A tryptophan on a loop is the landmark of this site on a bacteriocin from Hyphomicrobiales. Around it lie other aromatic rings, with aspartates and lysines nearby. Our binder is a nanobody, numbered sequentially along its chain rather than by an antibody scheme.

Target: MRNLKSQLQLLALTSLATLTGSFYALADPANLTADEINDMMSGNSIHGFFPDGVTEYKQNNHADGFAVVVVKGDKIRNIPWEAVEINGTGQYCEDWSGDGWGKLCFTVTRENPAKPIFTNAKGKANAQNWSEGFVDLNFAD

Starting nanobody: EVQLVESGGGLVQAGGSLRLSCVASGITVPRFFRAWYRQPPGNERDWVATIIAGVTRYADSVKGRFTVSRDNAKNTLYLQMNSLEPEDTATYYCWDWQDNIWGQGTLVTVSS

Structure prediction before any mutation:
Amino acid sequence: MRNLKSQLQLLALTSLATLTGSFYALADPANLTADEINDMMSGNSIHGFFPDGVTEYKQNNHADGFAVVVVKGDKIRNIPWEAVEINGTGQYCEDWSGDGWGKLCFTVTRENPAKPIFTNAKGKANAQNWSEGFVDLNFAD
Amino acid sequence: EVQLVESGGGLVQAGGSLRLSCVASGITVPRFFRAWYRQPPGNERDWVATIIAGVTRYADSVKGRFTVSRDNAKNTLYLQMNSLEPEDTATYYCWDWQDNIWGQGTLVTVSS
């Protein structure tokens, strides 16, 4: 009796936290809504690397819909950004069309508030360092 | 569906040069982020060079010797390899971030 309830509670806990959970361990956080993405990005900053692990960048996302982006060793760019709902899923989008690269959109998960994960349309995920407020866009030598 | 095909590998003497090509088919827009990787015999795949928008980056071991470039009209990524050394012996792969796909590779062998 007690062992059976303990086994059912264990299965329920593994199914709640990792309920089907050896398969769903807390690894499936819900995608952020467009409003949540906008709140995260507006007036705040990202510092990180592209998926090559070596191309460093910083950006400050202004609430007026432009991000000031500096890739280390390259010119400053002013990139339009938005958070939008697409088929009920929030996406963070940057419009690089001024440089001929088109629009790049990502779904966002944020289990760690300081390390949001941006995932492209083909499932390539990349975690970045988020900070409240703007950061210095210069790179130290 | 996007496919990547590398070519231009072969046997070359130390100090020599090769130009690798990676032709993309099935694409409709220029690719924002593309890279070259290499896998030396018996080792892990290592990053070589990146082109992101207008920015290029190189592994320290190839800086000054290798140049990544692209021709969007031909949907082709290039790797110009000069002053080749035996340590450059590897299978070279191109990668496209937008479709998260790899080519099948082209073998480069540098003899002393």
């Amino acid at each position: 009796m007690r062992n059976l309830k303990s086994q059912l509670q264990l299965l329920a806990l593994t199914s709640l936290a990792t309920l089907t959970g050896s398969f769903y361990a807390l690894a499936d956080p819900a995608n952020l809504t467009a409003d949540e993405i906008n709140d995260m990005m507006s007036g705040n900053s990202i510092h990180g690397f592209f998926p090559d692990g070596v191309t460093e960048y910083k950006q400050n996302n202004h609430a007026d819909g432009f991000a000031v982006v500096v890739v280390k060793g390259d010119k400053i760019r002013n990139i339009p950004w938005e958070a939008v709902e697409i088929n009920g899923t929030g996406q963070y989008c940057e419009d690089w069309s001024g440089d001929g690269w088109g629009k790049l959109c990502f779904t966002v998960t944020r289990e760690n508030p300081a390390k949001p994960i941006f995932t492209n349309a083909k499932g390539k995920a990349n975690a970045q360092n988020w900070s409240e407020g703007f950061v210095d866009l210069n790179f130290a030598d | 569906e996007v496919q990547l095909v590398e070519s231009g590998g072969g046997l070359v003497q130390a100090g020599g040069s090769l130009r690798l090509s990676c032709v993309a088919s099935g694409i409709t827009v220029p690719r924002f982020f593309r890279a070259w990787y290499r896998q030396p015999p018996g080792n892990e795949r290592d990053w070589v060079a990146t082109i992101i928008a207008g920015v290029t980056r190189y592994a320290d071991s190839v800086k000054g010797r290798f140049t990544v470039s692209r021709d969007n009209a031909k949907n082709t990524l290039y790797l110009q390899m000069n002053s080749l050394e035996p340590e450059d012996t590897a299978t070279y792969y191109c990668w496209d971030w937008q479709d998260n796909i790899w080519g099948q590779g082209t073998l480069v062998t540098v003899s002393s």

All the structures and outcomes here are computed predictions, and none has been measured in the lab. Each design alters the working design, the best so far, which begins as the starting nanobody.

In the binder's CDR2 loop, Ala53 touches target Trp101, Val55 meets target Val71 and Asp74, and Arg57 hydrogen-bonds to the backbone of target Lys72. Which direction does predicted binding move with A53L, V55Y and R57Y?

Result: Sharply downward, with no reliable bound arrangement. Three larger side chains may crowd the loop.

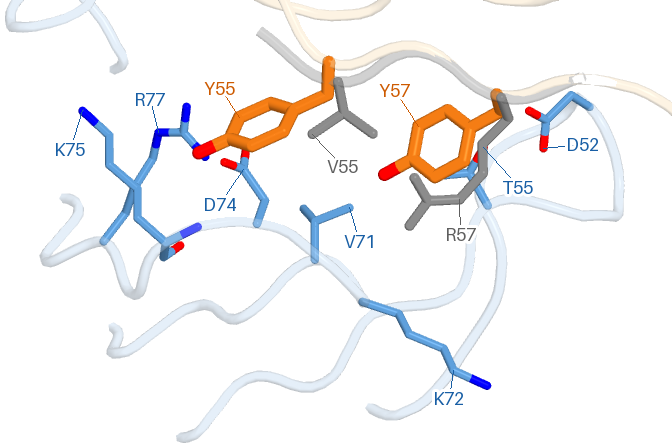
R57Y and V55Y overlaid on the earlier pose near target Thr55, Val71, Lys72 and Asp74, with old side chains gray, new ones orange and target residues blue. The close-ups each come from a single predicted structure, whose polar contacts are dashed; only those that persist from model to model count as bonds in the text.

Phe33, in CDR1, lies against target Phe50, Pro51 and Asp52, and binder Ile52 against target Phe50 and Thr55. What do F33M, I52V and A53L, beside target Trp101, do to predicted affinity?

Result: They raise it, and all three carry forward. Met33 and Val52 keep the old contacts, while Leu53 reaches beyond Trp101 to target Trp96 and Arg77. Covering more aromatic surface plausibly helps, though the credit is shared.

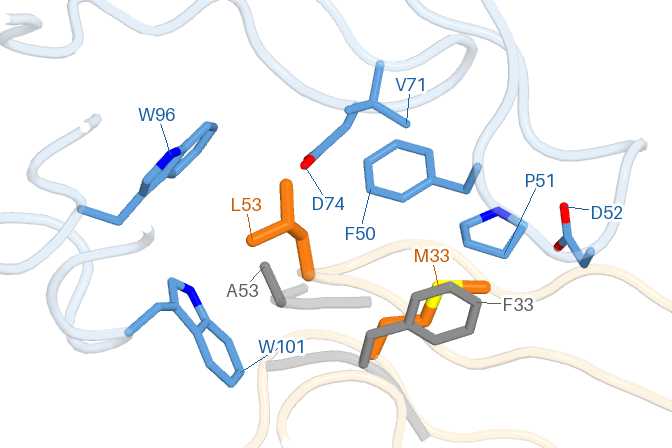
F33M and A53L with target Phe50, Pro51, Asp52, Trp96 and Trp101.

Binder Phe32 nestles among target Phe50, Trp96, Trp101 and Leu104, Thr50 hydrogen-bonds to target Asp52, and Val52 touches target Phe50. Do F32Y, T50R and V52M improve on the working design's predicted affinity?

Result: No, it is far poorer, and the binder cannot be placed with confidence. Each side chain grows, perhaps beyond the available room.

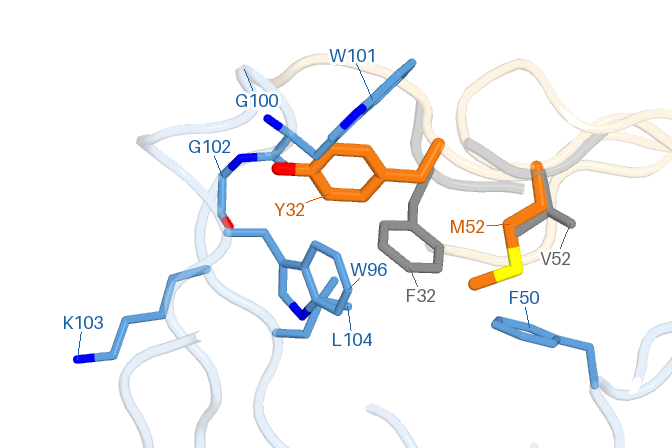
F32Y and V52M overlaid on the earlier pose near target Phe50, Trp96, Trp101 and Leu104.

Binder Pro30 rests on target Trp101, and Gly54 grazes target Asp74 and Arg77. Trp97, in CDR3, spans target Pro51, Leu104, Phe106, Asn120 and Lys124. Where does modelled binding go with P30I, G54S and W97R?

Result: Far down, leaving no trustworthy pose. One suspect is the arginine, which brings positive charge to a largely greasy patch beside a lysine.

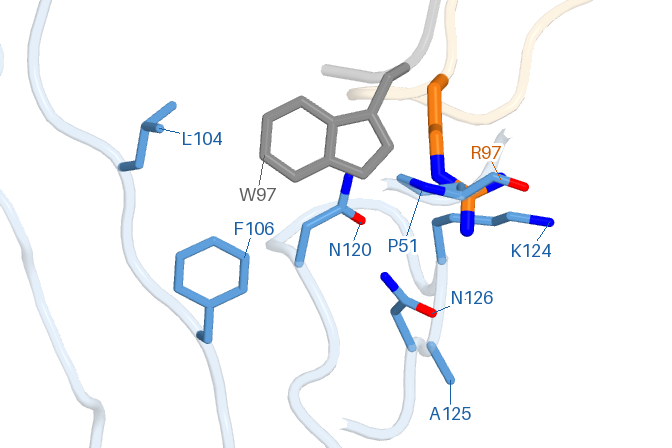
W97R overlaid on the earlier pose near target Pro51, Leu104, Phe106 and Lys124.

Binder Asn100 hydrogen-bonds to the backbone of target Lys122, Thr50 bonds to target Asp52, and Gly54 sits at the interface's edge. What do T50I, G54P and N100S do to expected affinity?

Result: They reduce it greatly, and no dependable pose emerges. Isoleucine lacks threonine's hydrogen-bonding hydroxyl, and proline could strain the loop.

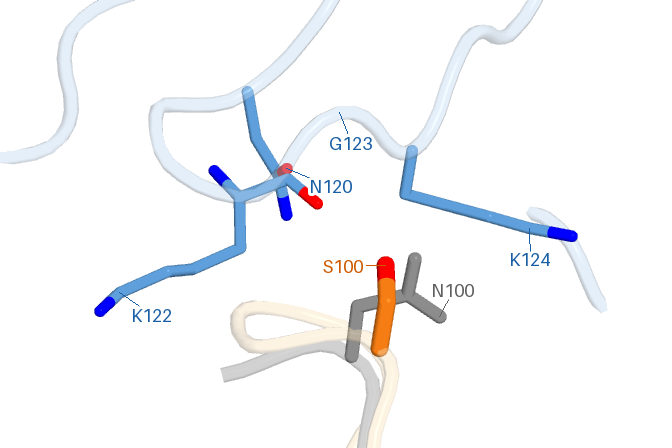
N100S overlaid on the earlier pose near target Asn120, Lys122 and Lys124.

Binder Arg31 brushes target Trp101, Phe32 sits in the aromatic cluster, and Arg57 bonds to target Lys72. Do R31T, F32Y and R57E give better predicted affinity?

Result: No, much poorer. Thr31 still only brushes the target, Tyr32 loses target Trp96, and Glu57 loses the hydrogen bond. Binder Trp97 also slips off target Leu104. The tyrosine's hydroxyl may suit this oily cluster badly.

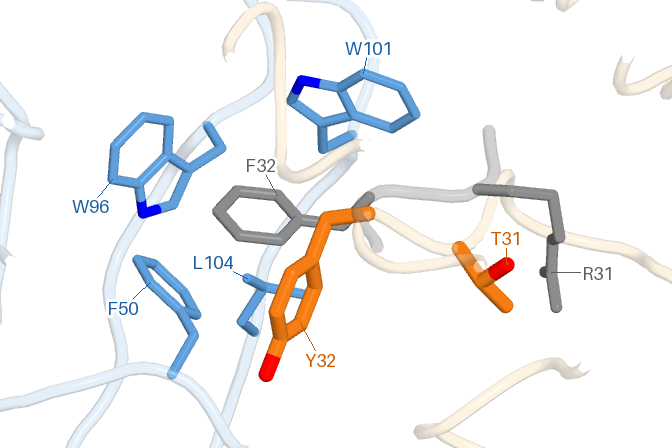
F32Y and R31T with target Phe50, Trp96, Trp101 and Leu104.

Besides bonding to target Lys72, binder Arg57 leans on target Val54. Which way does predicted binding move with R57Y alone?

Result: Downward. Tyr57 keeps the backbone hydrogen bond and leans on target Thr55 instead, so the contacts do not readily explain the loss.

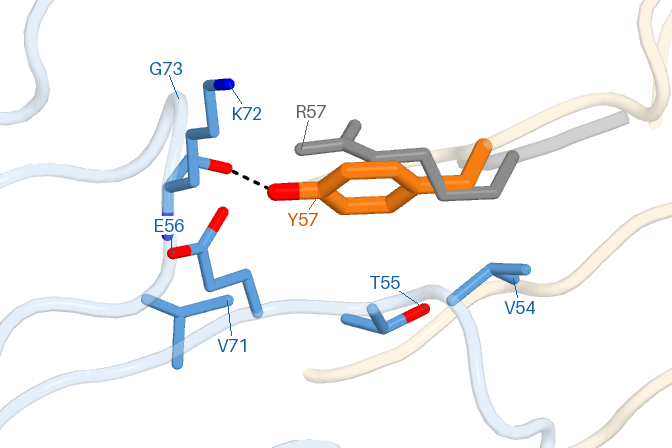
R57Y with target Val54, Thr55 and Lys72.

Binder Asp99 forms a salt bridge with target Lys122. What does D99E do to computed affinity?

Result: It raises it, and Glu99 joins the working design. The salt bridge remains, while binder Val55 gains target Gly73 and Trp97 loses side-chain contact with target Asn120. Glutamate's extra carbon may let the charges pair more comfortably.

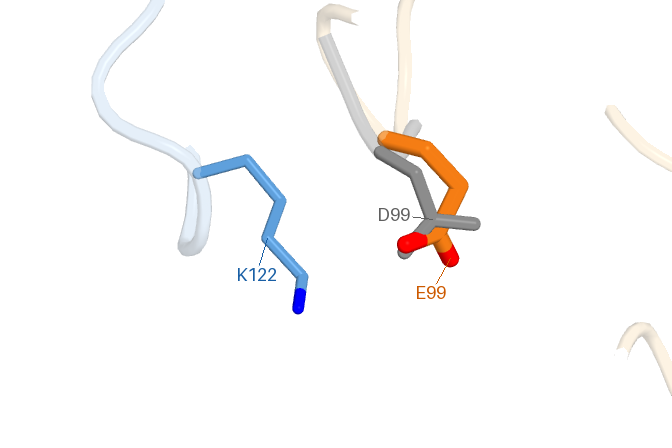
D99E with target Lys122.

Binder Arg34 and Gly54 have no lasting target contact here, Trp97 covers the patch around target Phe106, and Gln98 touches target Leu104. Do R34Q, G54K, W97F and Q98E give better predicted affinity than the working design?

Result: Yes, and all four are kept. Lys54 lies against target Trp101, and binder Arg31 gains a backbone hydrogen bond to it. Phe97 gives up target Leu104 but settles against Asn120, Glu98 still touches Leu104, and Gln34 makes no steady contact. Lysine on a tryptophan face is often favorable, though no change is isolated here.

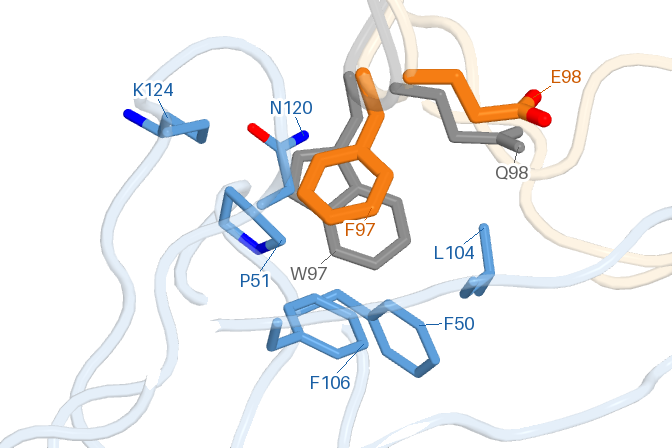
W97F and Q98E with target Pro51, Leu104, Phe106, Asn120 and Lys124.

Binder Pro30 and Leu53 both touch target Trp101, Met33 covers target Phe50 and Pro51, and Val55 meets target Val71. Which direction does modelled binding take with P30V, M33N, L53F and V55H?

Result: Steeply downward, without a credible pose. Polar side chains at 33 and 55 may be poor partners for those nonpolar surfaces.

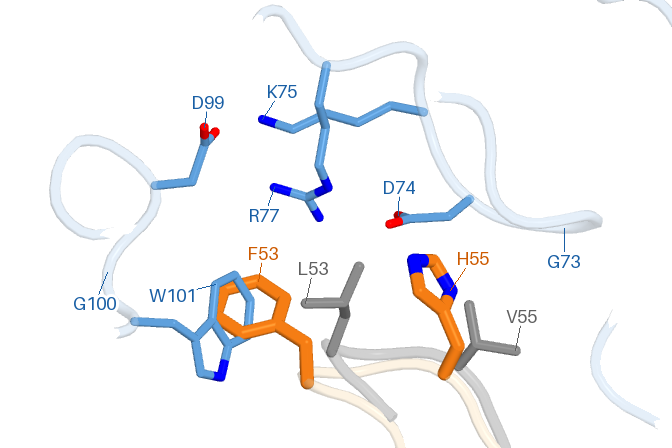
L53F and V55H overlaid on the earlier pose near target Asp74, Arg77 and Trp101.

Binder Thr50 bonds to target Asp52, Leu53 touches both target tryptophans, and Phe97's backbone bonds to target Asn120. What do T50D, L53M and F97P do to predicted affinity?

Result: They cut it severely, and the placement becomes uncertain. The new aspartate could repel target Asp52, while proline has no backbone NH and may distort CDR3.

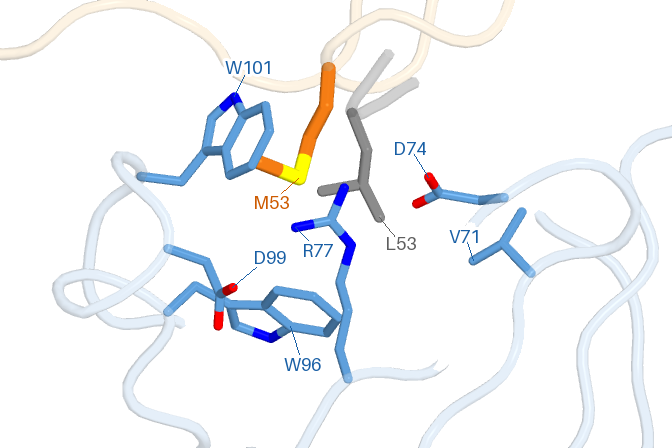
L53M overlaid on the earlier pose near target Trp96 and Trp101.

Binder Val55 touches target Val71 and Asp74, Arg57 bonds to target Lys72, and Glu99 pairs with target Lys122. Do V55I, R57S and E99Q give better expected affinity?

Result: No, about equal, so the working design stands. Ile55 adds target Gly73, Ser57 bonds to target Thr55 instead, and Gln99 only skims Lys122. The new contacts may offset the lost salt bridge.

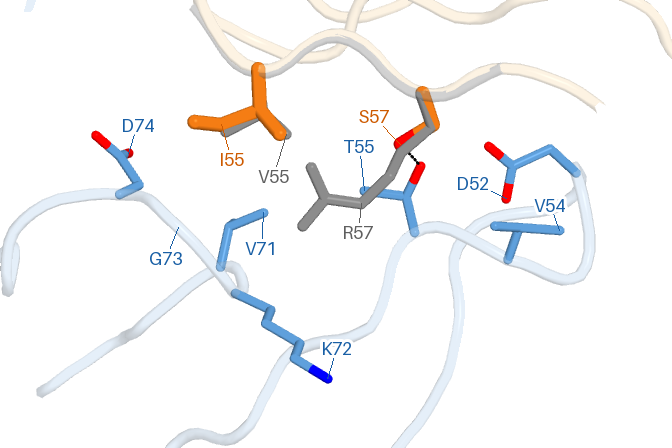
V55I and R57S with target Thr55, Val71, Lys72, Gly73 and Asp74.

Binder Val52 rests on target Phe50 and Thr55, Val55 on target Val71, and Glu99 holds the salt bridge. Where does predicted binding move with V52A, V55A and E99D?

Result: A long way down, with no convincing pose. Aspartate at 99 was compatible with a bound pose earlier, so suspicion falls mostly on gaps left by the alanines.

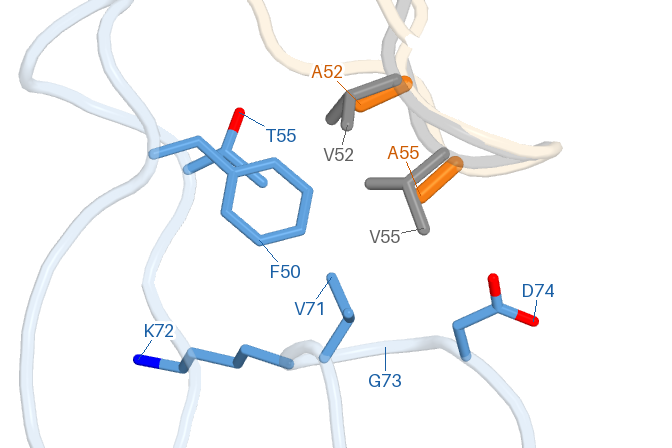
V55A and V52A with target Phe50, Thr55, Val71 and Asp74.

Binder Leu53 and Lys54 lie on target Trp101, Arg57 bonds to target Lys72, and Phe97 covers target Pro51 and Phe106. What do L53I, K54N, R57N and F97L do to modelled affinity?

Result: They leave it about the same and are not adopted. Ile53 and Asn54 keep the tryptophan contacts, and Asn57 bonds to target Thr55. Leu97 loses Pro51 and Phe106 but retains the backbone bond to target Asn120, suggesting that a ring is not essential here.

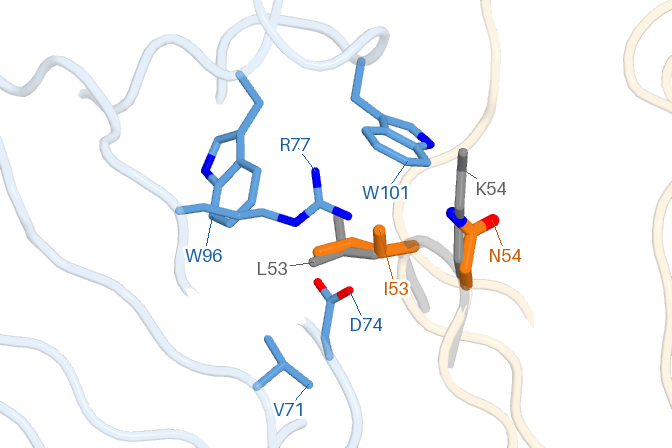
L53I and K54N with target Trp96 and Trp101.

Binder Pro30 touches target Trp101, Phe32 fills the aromatic cluster, and Asn100 bonds to target Lys122. Do P30S, F32L and N100I give better predicted affinity?

Result: No, far poorer, and the binder shifts. Ser30 only grazes the target, Leu32 keeps just Trp101, and Ile100 loses the hydrogen bond. Binder Met33 and Trp47 also leave target Asp52. Leucine may be too small to anchor the cluster.

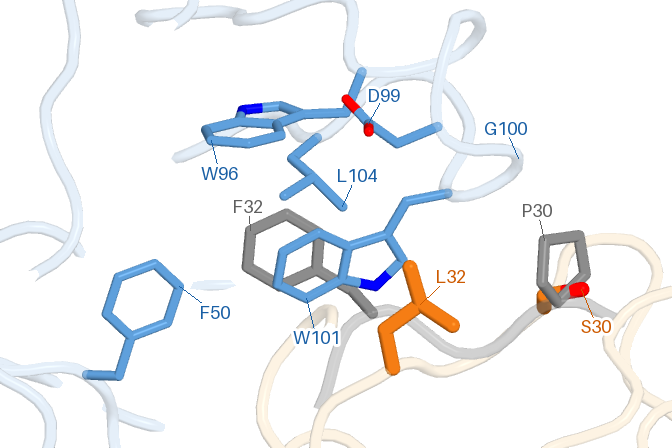
F32L and P30S with target Phe50, Trp96, Trp101 and Leu104.

Binder Met33 lies along target Phe50, Pro51 and Asp52, Val55 meets target Val71, and Glu99 pairs with target Lys122. Which way does computed binding go with M33Y, V55Y and E99Q?

Result: Sharply down, with no reliable placement. Gln99 appeared earlier without an overall loss, making the bulky tyrosines likelier causes.

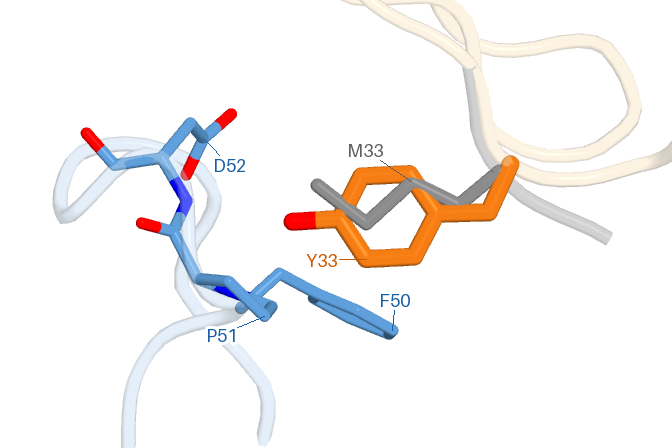
M33Y overlaid on the earlier pose near target Phe50, Pro51 and Asp52.

Binder Pro30 rests on target Trp101, while Arg57 and Asn100 bond to the backbones of target Lys72 and Lys122. What do P30G, R57S and N100G do to predicted affinity?

Result: They reduce it greatly. Gly30 trades Trp101 for a backbone bond to target Gly100, and Ser57 bonds to target Thr55. The binder's own Gly100 makes no lasting contact, and Phe97 loses target Phe106 and Lys124. Since Ser57 was tolerated in other company, the glycines may be loosening their loops.

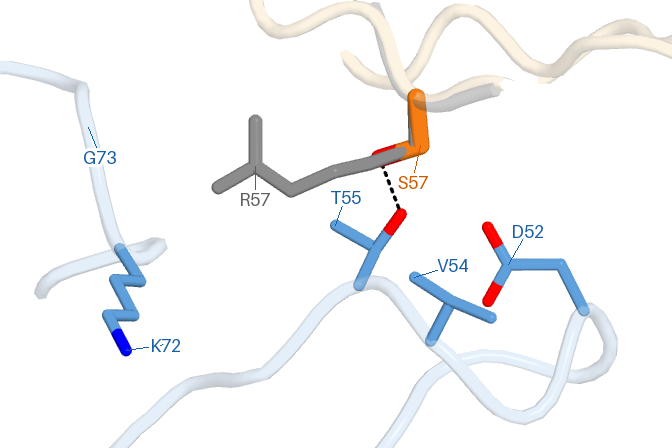
R57S with target Val54, Thr55 and Lys72.

The best design overall carries F33M, R34Q, I52V, A53L, G54K, W97F, Q98E and D99E. It is predicted to bind far better than the start, with a confidently modelled interface.

Final nanobody: EVQLVESGGGLVQAGGSLRLSCVASGITVPRFMQAWYRQPPGNERDWVATIVLKVTRYADSVKGRFTVSRDNAKNTLYLQMNSLEPEDTATYYCWDFEENIWGQGTLVTVSS

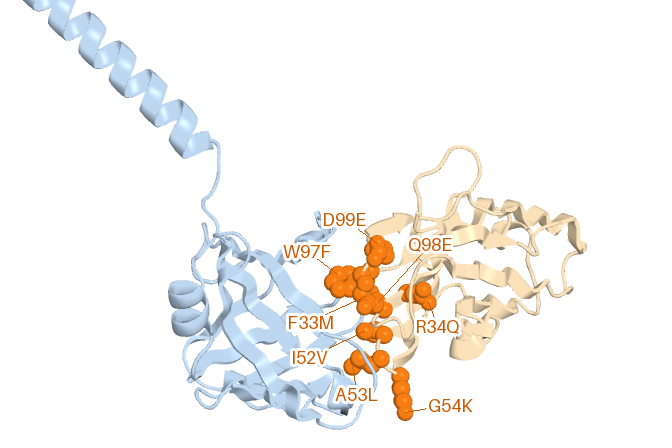
The final complex, with the target pale blue, the binder pale orange and side chains that differ from the start as orange spheres.

What does this target want? The predictions favor close nonpolar cover for its Phe50, Trp96 and Trp101. On the binder, that means Phe32 at the center, Pro30 beside it, methionine at 33, valine at 52, and leucine or isoleucine at 53, with Lys54 alongside. Position 55 suits valine or isoleucine against target Val71, and 97 suits a hydrophobic residue such as phenylalanine near target Phe106.

Among polar contacts, the predictions favor binder Thr50 for target Asp52, and Glu99 and Asn100 for target Lys122. Position 57 appears to accept arginine, serine or asparagine, but does worse with tyrosine.

They disfavor replacing binder Pro30, Phe32, Thr50 or Asn100, putting rings at 55, shrinking 52 and 55 to alanine, and placing arginine or proline at 97. Those warnings come from changes made in groups, so each is a lead rather than a rule.